User: Which surface does this 63-residue minibinder cover on its target, a DUF4145 domain-containing protein from Pseudomonadota?

Target: MTKQFVNDRIIKRFDELISEGYDRWEVFKNDRTGIVKDIVGFTQWSTSCLNLLDKLSISTNRFVSQFEVWAIGGPGRQVNIGAALGVLKSARHEYSCGLAIEYQLSISATVFSGLLDEAAYLLQKGYIRAAAVLLGAALEEGLKARARAVPIVLSPRDTLSPVIVKLKSPEVGLLTEFEAKRLEAIARLRNDAAHGGEFTYQKEVVETAIQEVEATLGRLLSAA

Starting binder: MEELFEKHFNEFVDDPNDKEARKFVYDYFSKTYNYLDKYGGATESLLRKVALAYVTAFKEKKQ

The two are predicted to dock like this:
Amino acid sequence: MTKQFVNDRIIKRFDELISEGYDRWEVFKNDRTGIVKDIVGFTQWSTSCLNLLDKLSISTNRFVSQFEVWAIGGPGRQVNIGAALGVLKSARHEYSCGLAIEYQLSISATVFSGLLDEAAYLLQKGYIRAAAVLLGAALEEGLKARARAVPIVLSPRDTLSPVIVKLKSPEVGLLTEFEAKRLEAIARLRNDAAHGGEFTYQKEVVETAIQEVEATLGRLLSAA
Amino acid sequence: MEELFEKHFNEFVDDPNDKEARKFVYDYFSKTYNYLDKYGGATESLLRKVALAYVTAFKEKKQ
């Protein structure tokens, strides 16, 4: 489990506040006359919720505003614990999905940038076929890492071409048609490098391929 | 560096469960790619693909 320490503490805090709201429902809920039986406890709870949401406002900014609507009320509007809990649960969900994706992509970008630097090093030393093999490994694992951050199905046996097709699909749209065609050409280059027989690609072709993969993975793995 | 290095990388590609080869490959990547180790290490699949790239480089050097 990556990102355990930071995510677990924040997720745990969300869960504590959500549980408290449900546990204290009968004394937090607003009756038909506008009275909350435990107004002190409700104020403590809502302030704690707002503090959590406010700390995370960069990624959950709209949730602060929405929570205030139901937890503080206003002219002509009574507090509503059910609606406030709904907002808090939505923020938890979006936070866990977004932060986990961001962190995973950040780690992946660092790893694959290092692998592409190594491919460039092998190429500089004249190991053209080896550079192509390493380039292909970085591309395949990098695209799979990005694909796992979207709701598409990957087979454990998917090779580079099926992954490219899935990332290009209109439903996903992470690769343009042009990018996909360039990556398919690189997939063929990797396949030729990995199989026996002659590898006749010039150094400049592999150098360009490294640059193209670096640009594409840099875009795909660094984006929030 | 190259003869012992090549031996262990070939052994790792052939059998990722060979304890000596596995330790050598993981130690090498730990020194070269510290961020891989820091962030939970690369998967065995990725390390095998990378090791294959180095084995390929050794074959090219001999030619």

Model: It covers a mostly helical surface: a hydrophobic stretch from Ile107 to Leu115, nearby Glu118, a turn around Tyr127, and a helix leading past Val133 to acidic Glu140 and Glu141. All structures and outcomes here are computed predictions, untested by experiment. Each design mutates the reference, meaning the best binder so far, and is compared with it.

User: What happens with p.Tyr39Ile and p.Ser45Ala?

Model: Binder Tyr39 rests on target Ile107, and Ser45 grazes target Glu141. The prediction is essentially unchanged, so neither mutation is kept. Ile39 has no stable partner and Ala45 still grazes Glu141, suggesting that this tyrosine contact is dispensable here.

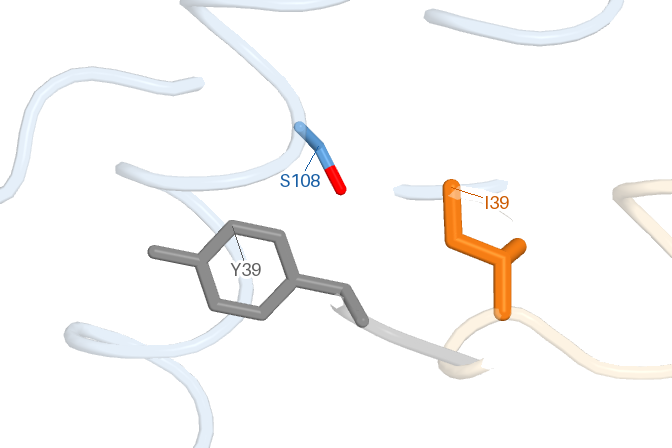
The p.Tyr39Ile site near target Ser108, with the old binder overlaid on the new pose, the old side chain gray, the new one orange and the target blue. Here and below, any dashes link polar atoms that lie close in one sampled model; only those that persist from model to model count as bonds in the text.

User: And p.Tyr33Glu with p.Glu60Met?

Model: Binder Tyr33 covers target Gly114 and Leu115. Glu60 lies against target Tyr127 and Arg129 and hydrogen-bonds to the backbone of Ile128, Arg129 and Ala130. The pair gives a predicted loss, with no reliable placement of the binder. Methionine cannot reproduce those bonds, and glutamate brings charge to a nonpolar patch, so either could be responsible.

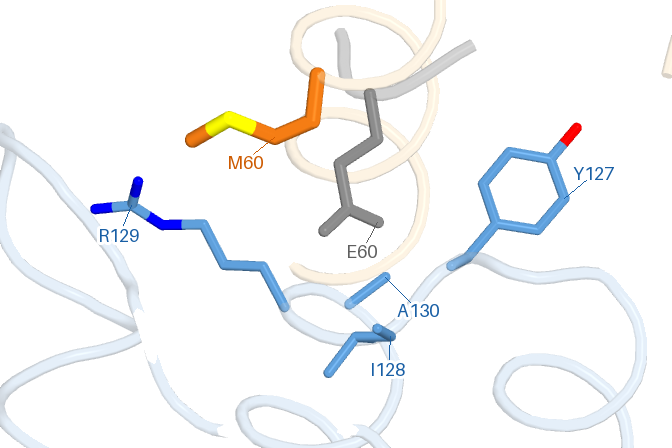
The p.Glu60Met variant overlaid on the earlier pose, beside target Tyr127, Ile128, Arg129 and Ala130.

User: What about p.Tyr33Ile with p.Ala53Pro?

Model: Binder Tyr33 covers that same patch, while Ala53 nestles against target Val133 and Leu134. A loss is predicted, and the binding pose is uncertain. Proline may disrupt the binder's third helix, though its effect cannot be separated from removing the tyrosine.

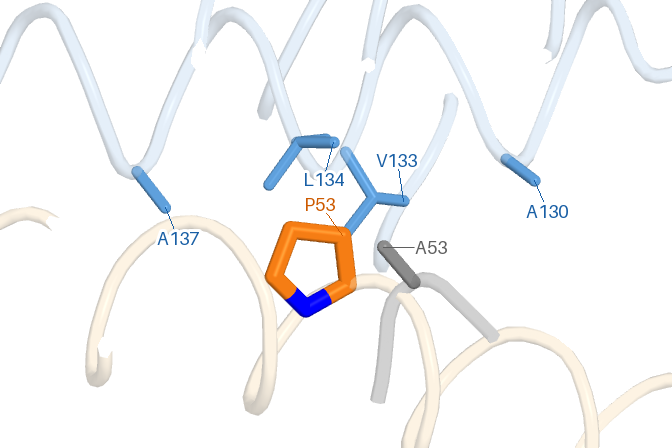
The p.Ala53Pro variant overlaid on the earlier pose, near target Val133 and Leu134.

User: What does p.Thr43Ser do?

Model: Binder Thr43 sits in a loop without lasting target contact. The design comes out level with the reference. Serine finds no partner either, so the missing methyl group probably matters little.

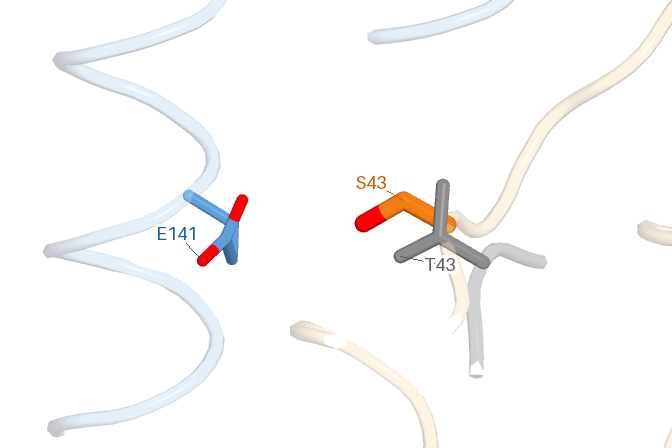
The p.Thr43Ser site with target Glu141.

User: How about p.Tyr35Phe with p.Gly41Tyr?

Model: Binder Tyr35 touches target Thr110, while loop residue Gly41 has no regular partner. This is a predicted gain, and the design becomes the reference. Phe35 lies on target Val111 and Gly114. Tyr41 hydrogen-bonds to target Ser108 and covers Val111 and Phe112. The added nonpolar burial plausibly outweighs contacts lost elsewhere, including binder Tyr54's hydrogen bond to target Glu118, but neither mutation is isolated.

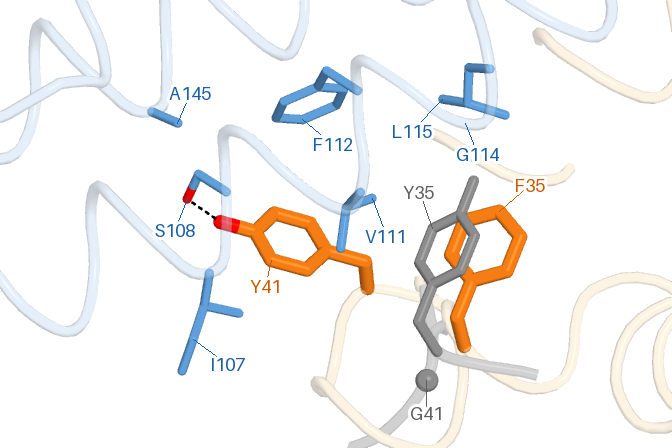
The p.Tyr35Phe and p.Gly41Tyr sites with target Ser108, Val111, Phe112 and Gly114.

User: What comes of p.Leu36Gln, p.Leu46Met and p.Ala57Leu?

Model: Binder Leu36 brushes target Val111, Leu46 meets target Leu115 and Glu141, and Ala57 touches target Tyr127. No clear change is predicted, and the reference stays. Gln36 loses contact, Met46 meets target Val111, Phe112 and Glu141, and Leu57 reaches target Leu122, Tyr127 and Ala130. The pose shifts and binder Tyr41 leaves target Ser108 and Val111, so benefits and costs may cancel.

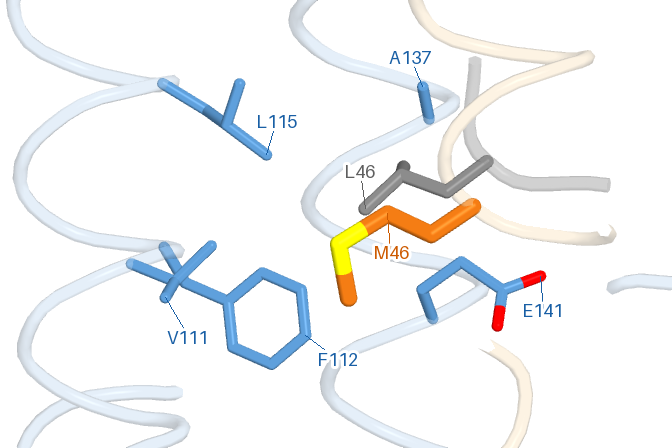
The p.Leu46Met site with target Val111, Phe112, Leu115 and Glu141.

User: And p.Tyr39Asp, p.Leu52Asn and p.Tyr54Phe together?

Model: Binder Tyr39 covers target Ile107 and Val111, Leu52 meets target Val133, and Tyr54 skims target Glu118. The result is a predicted loss, without a dependable pose. Putting polar groups against two hydrophobic patches is a plausible cause, though the missing Tyr54 hydroxyl could contribute.

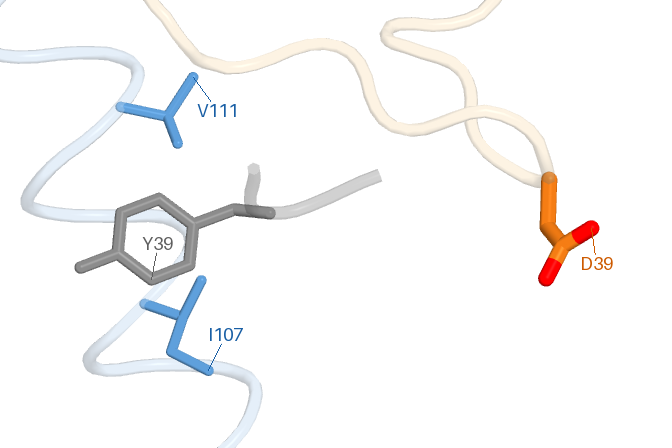
The p.Tyr39Asp variant overlaid on the earlier pose, beside target Ile107 and Val111.

User: What about p.Tyr33Asn with p.Leu36Tyr?

Model: In this reference, binder Tyr33 leans on and hydrogen-bonds to target Glu118, and Leu36 brushes target Val111. Together the mutations bring a predicted loss. Asn33 hardly reaches Glu118, Tyr36 finds no stable partner, and binder Lys49 loses its salt bridge to target Glu140. Asparagine may be too short, or tyrosine an awkward replacement for leucine.

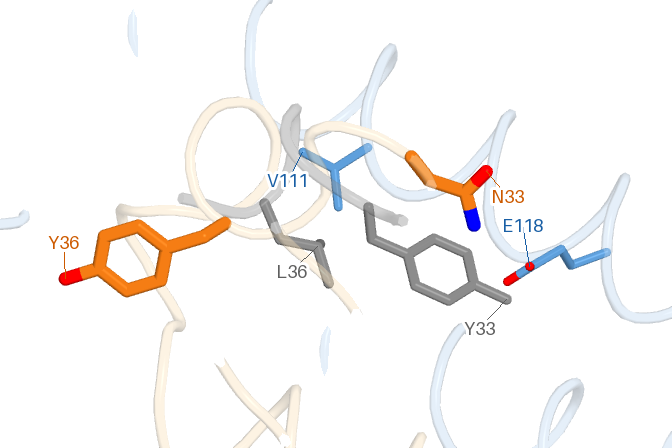
The p.Tyr33Asn and p.Leu36Tyr sites with target Val111 and Glu118.

User: How does p.Phe12Tyr fare?

Model: Phe12, in the binder's first helix, has no persistent target contact. The prediction holds about steady. Tyr12 also stays off the target, and new contacts elsewhere, such as binder Leu36 with target Val111, bring no evident advantage.

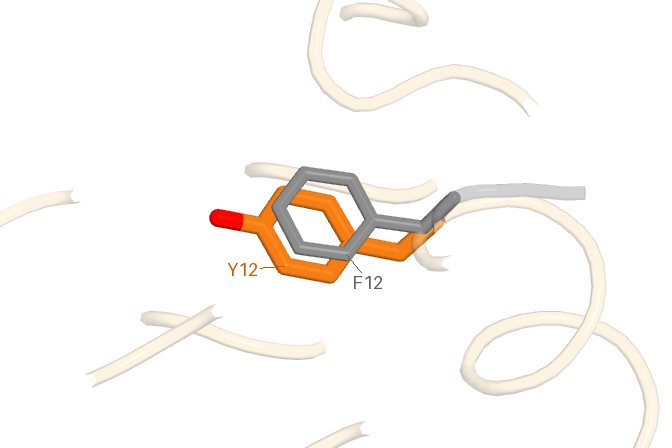
The p.Phe12Tyr site, with no target residue close enough to draw.

User: What does p.Ala57Ile do?

Model: Binder Ala57 touches only target Tyr127. The mutation yields a large predicted gain and enters the reference. Ile57 spans target Leu122, Tyr127 and Ala130, while binder Leu36 picks up target Leu115 and Tyr39 adds target Thr110. Filling this hydrophobic recess may help seat the binder. Leucine reaches the same residues without a gain, but alongside other mutations and in a shifted pose.

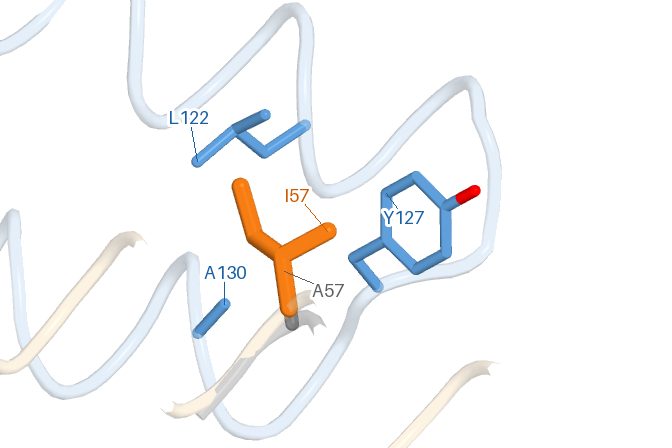
The p.Ala57Ile site with target Leu122, Tyr127 and Ala130.

User: And p.His8Phe, p.Ile57Ala and p.Lys61Leu?

Model: Binder His8 has no regular target partner, Ile57 occupies that recess, and Lys61 grazes target Tyr127. A gain is predicted, so all three carry forward. Phe8 stays off the target, while Ala57 and Leu61 both meet Tyr127. Binder Phe24 joins them there, Tyr28 reaches target Tyr121, and Tyr54 regains its hydrogen bond to target Glu118. Broader coverage around Tyr127 may compensate for giving up isoleucine, but no single mutation can take the credit.

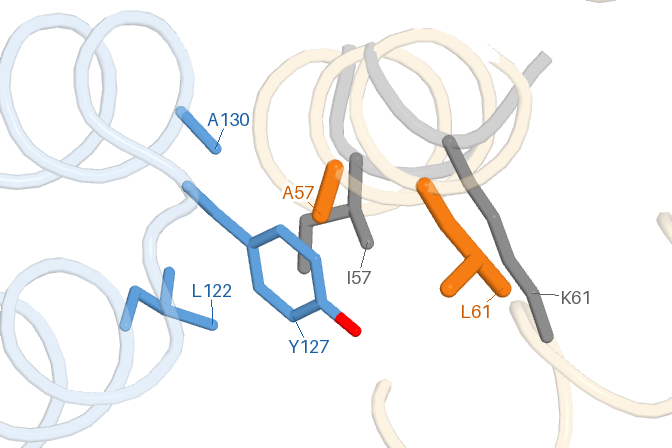
The p.Ile57Ala and p.Lys61Leu sites with target Leu122, Tyr127 and Ala130.

User: What happens with p.Lys49Gln?

Model: Binder Lys49 lies over target Ala137 and forms salt bridges with Glu140 and Glu141, close to positively charged target Lys144. The predicted outcome is neutral. Gln49 keeps the Ala137 contact and hydrogen-bonds to target Arg190. That bond and reduced repulsion may offset the missing salt bridges.

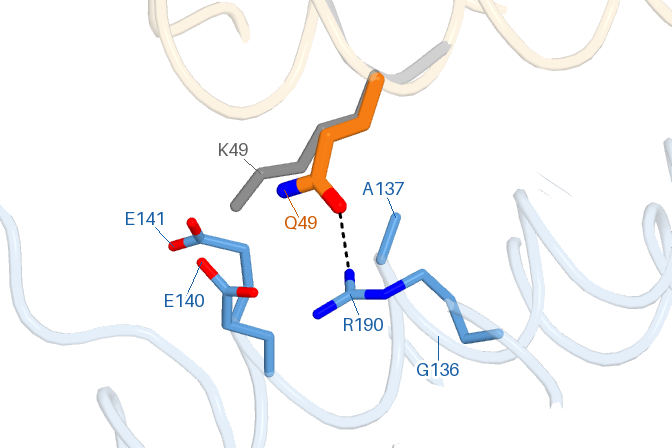
The p.Lys49Gln site with target Ala137, Glu140, Glu141 and Arg190.

User: How about p.Phe35Tyr, p.Tyr54Phe and p.Glu60Asn?

Model: Binder Phe35 covers target Val111 and Gly114, Tyr54 bonds to target Glu118 and touches Leu122, and Glu60 holds the target backbone from Ile128 to Ala130. The predicted loss is large. Tyr35 adds hydrogen bonds to the backbone of target Thr110 and Val111, but Phe54 keeps only its packing and Asn60 only the contact with target Tyr127. The bonds removed probably matter more than those added.

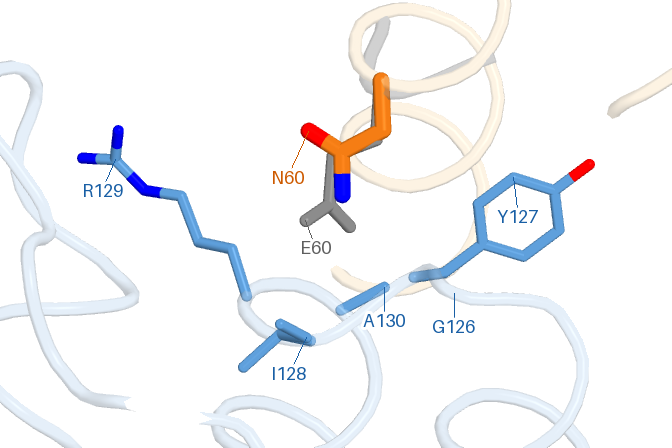
The p.Glu60Asn site with target Gly126 through Ala130.

User: What of p.Phe24Met, p.Tyr41Leu and p.Val50Tyr?

Model: Binder Phe24 touches target Tyr127, Tyr41 engages target Ser108, Val111 and Phe112, and Val50 skims target Leu134. This design suffers a large predicted loss. Met24 loses contact, and Leu41 retains only Val111. Tyr50 meets target Leu115 and Leu134, while binder Leu36 and Leu46 come off Leu115. Both the missing rings and crowding by Tyr50 could contribute.

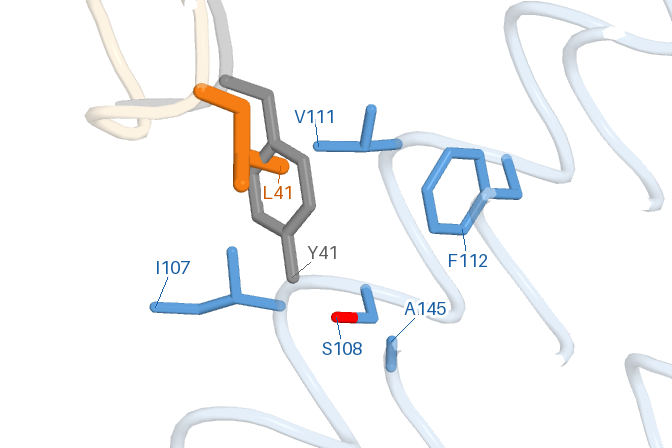
The p.Tyr41Leu site with target Ser108, Val111 and Phe112.

User: What does p.Thr43Ser do in the current reference?

Model: Binder Thr43 still lacks a stable target partner. Neither gain nor loss is predicted. Ser43 lacks one too, consistent with a position that contributes little to the interface.

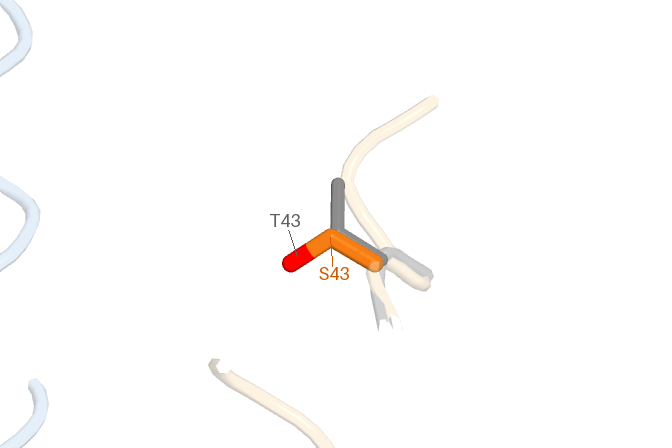
The p.Thr43Ser site, with no target residue near enough to show.

User: And p.Phe35Lys?

Model: Binder Phe35 sits against target Val111 and Gly114. The design roughly ties with the reference. Lys35 makes no lasting contact, so the ring appears dispensable here. That hints, without proving it, that Tyr41 matters more in their earlier joint gain.

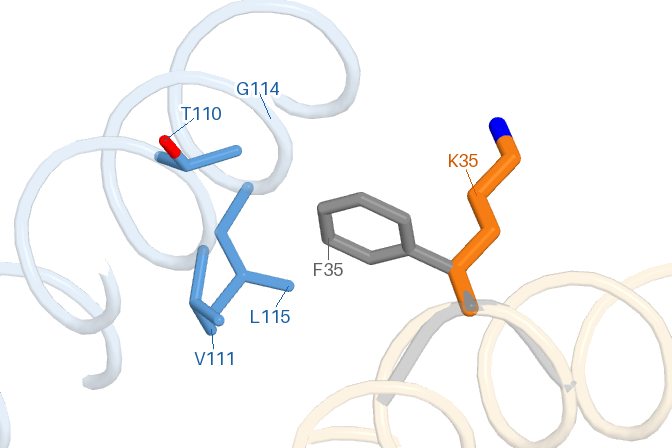
The p.Phe35Lys site with target Thr110, Val111, Gly114 and Leu115.

User: What about p.Tyr39Phe, p.Tyr54Arg and p.Thr56Ile?

Model: Binder Tyr39 covers target Ile107, Thr110 and Val111, Tyr54 engages target Glu118 and Leu122, and Thr56 meets target Arg129 and Ala130. A large loss is predicted. Phe39 and Ile56 keep the same partners, but Arg54 merely brushes Leu122 and does not pair with Glu118. Binder Phe24, Tyr28 and Leu36 also lose contacts. Suspicion falls on Arg54, although it is not isolated.

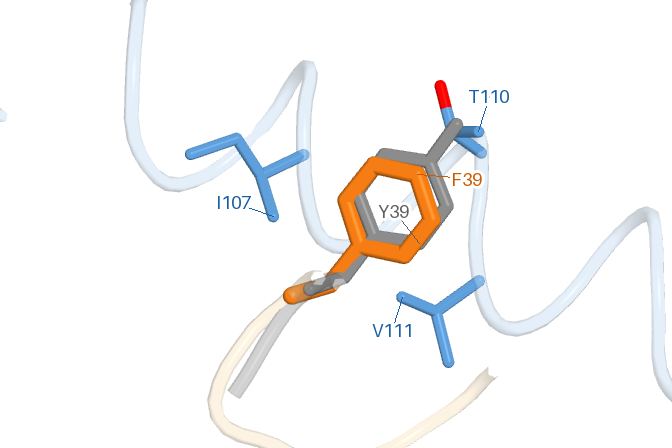
The p.Tyr39Phe site with target Ile107, Thr110 and Val111.

User: How does p.Tyr39Trp fare?

Model: Binder Tyr39 lies across target Ile107, Thr110 and Val111. The prediction stays about the same, so tyrosine remains. Trp39 covers the same residues, and binder Ser45 gains a hydrogen bond to target Glu141. The larger ring apparently offers this patch little extra.

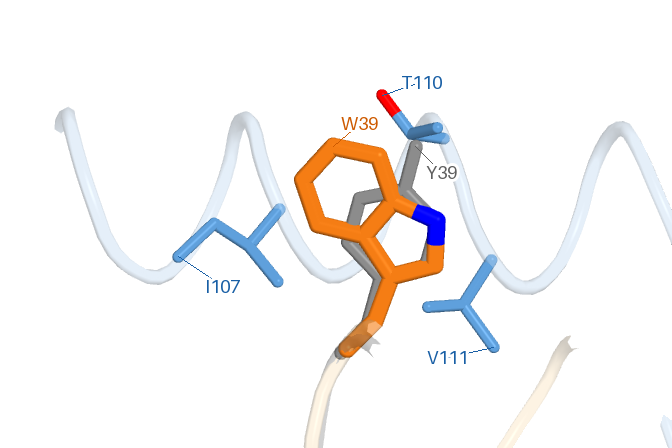
The p.Tyr39Trp site with target Ile107, Thr110 and Val111.

User: Which design is best overall?

Model: The one carrying p.His8Phe, p.Tyr35Phe, p.Gly41Tyr and p.Lys61Leu, with position 57 back at alanine. It shows a large predicted gain over the start and a confidently modelled interface.

Final binder: MEELFEKFFNEFVDDPNDKEARKFVYDYFSKTYNFLDKYGYATESLLRKVALAYVTAFKELKQ

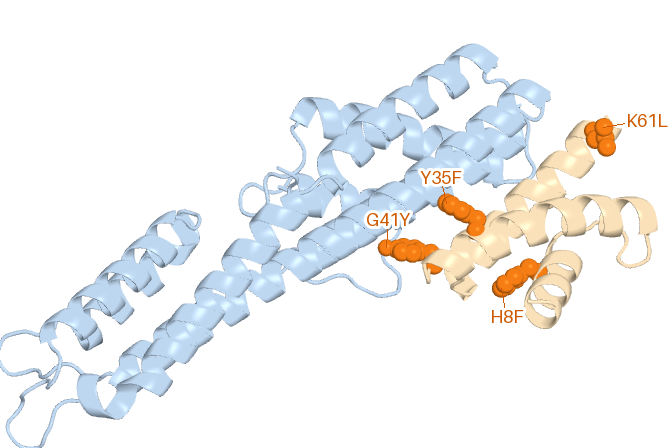
The whole final complex, with the target pale blue, the binder pale orange and side chains that differ from the start as orange spheres.

User: What does this target want from a binder?

Model: The predictions favor broad hydrophobic coverage secured by hydrogen bonds: binder Tyr41 to target Ser108, Tyr54 to target Glu118, and the Glu60 carboxylate to the target backbone at Ile128 to Ala130. The evidence for each comes from combined mutations.

They also favor nonpolar side chains around target Tyr127, either binder Ile57 or the arrangement of Ala57, Leu61 and Phe24. In the best model, binder Leu36 and Leu46 cover target Leu115, while Leu52 and small Ala53 cover target Val133. Binder position 35 tolerates lysine, 39 tryptophan, 43 serine and 49 glutamine.

The losing combinations argue against proline inside the third helix, small polar residues at binder positions 39 and 52, bulk at 50, and replacing Tyr33, Tyr41, Tyr54 or Glu60.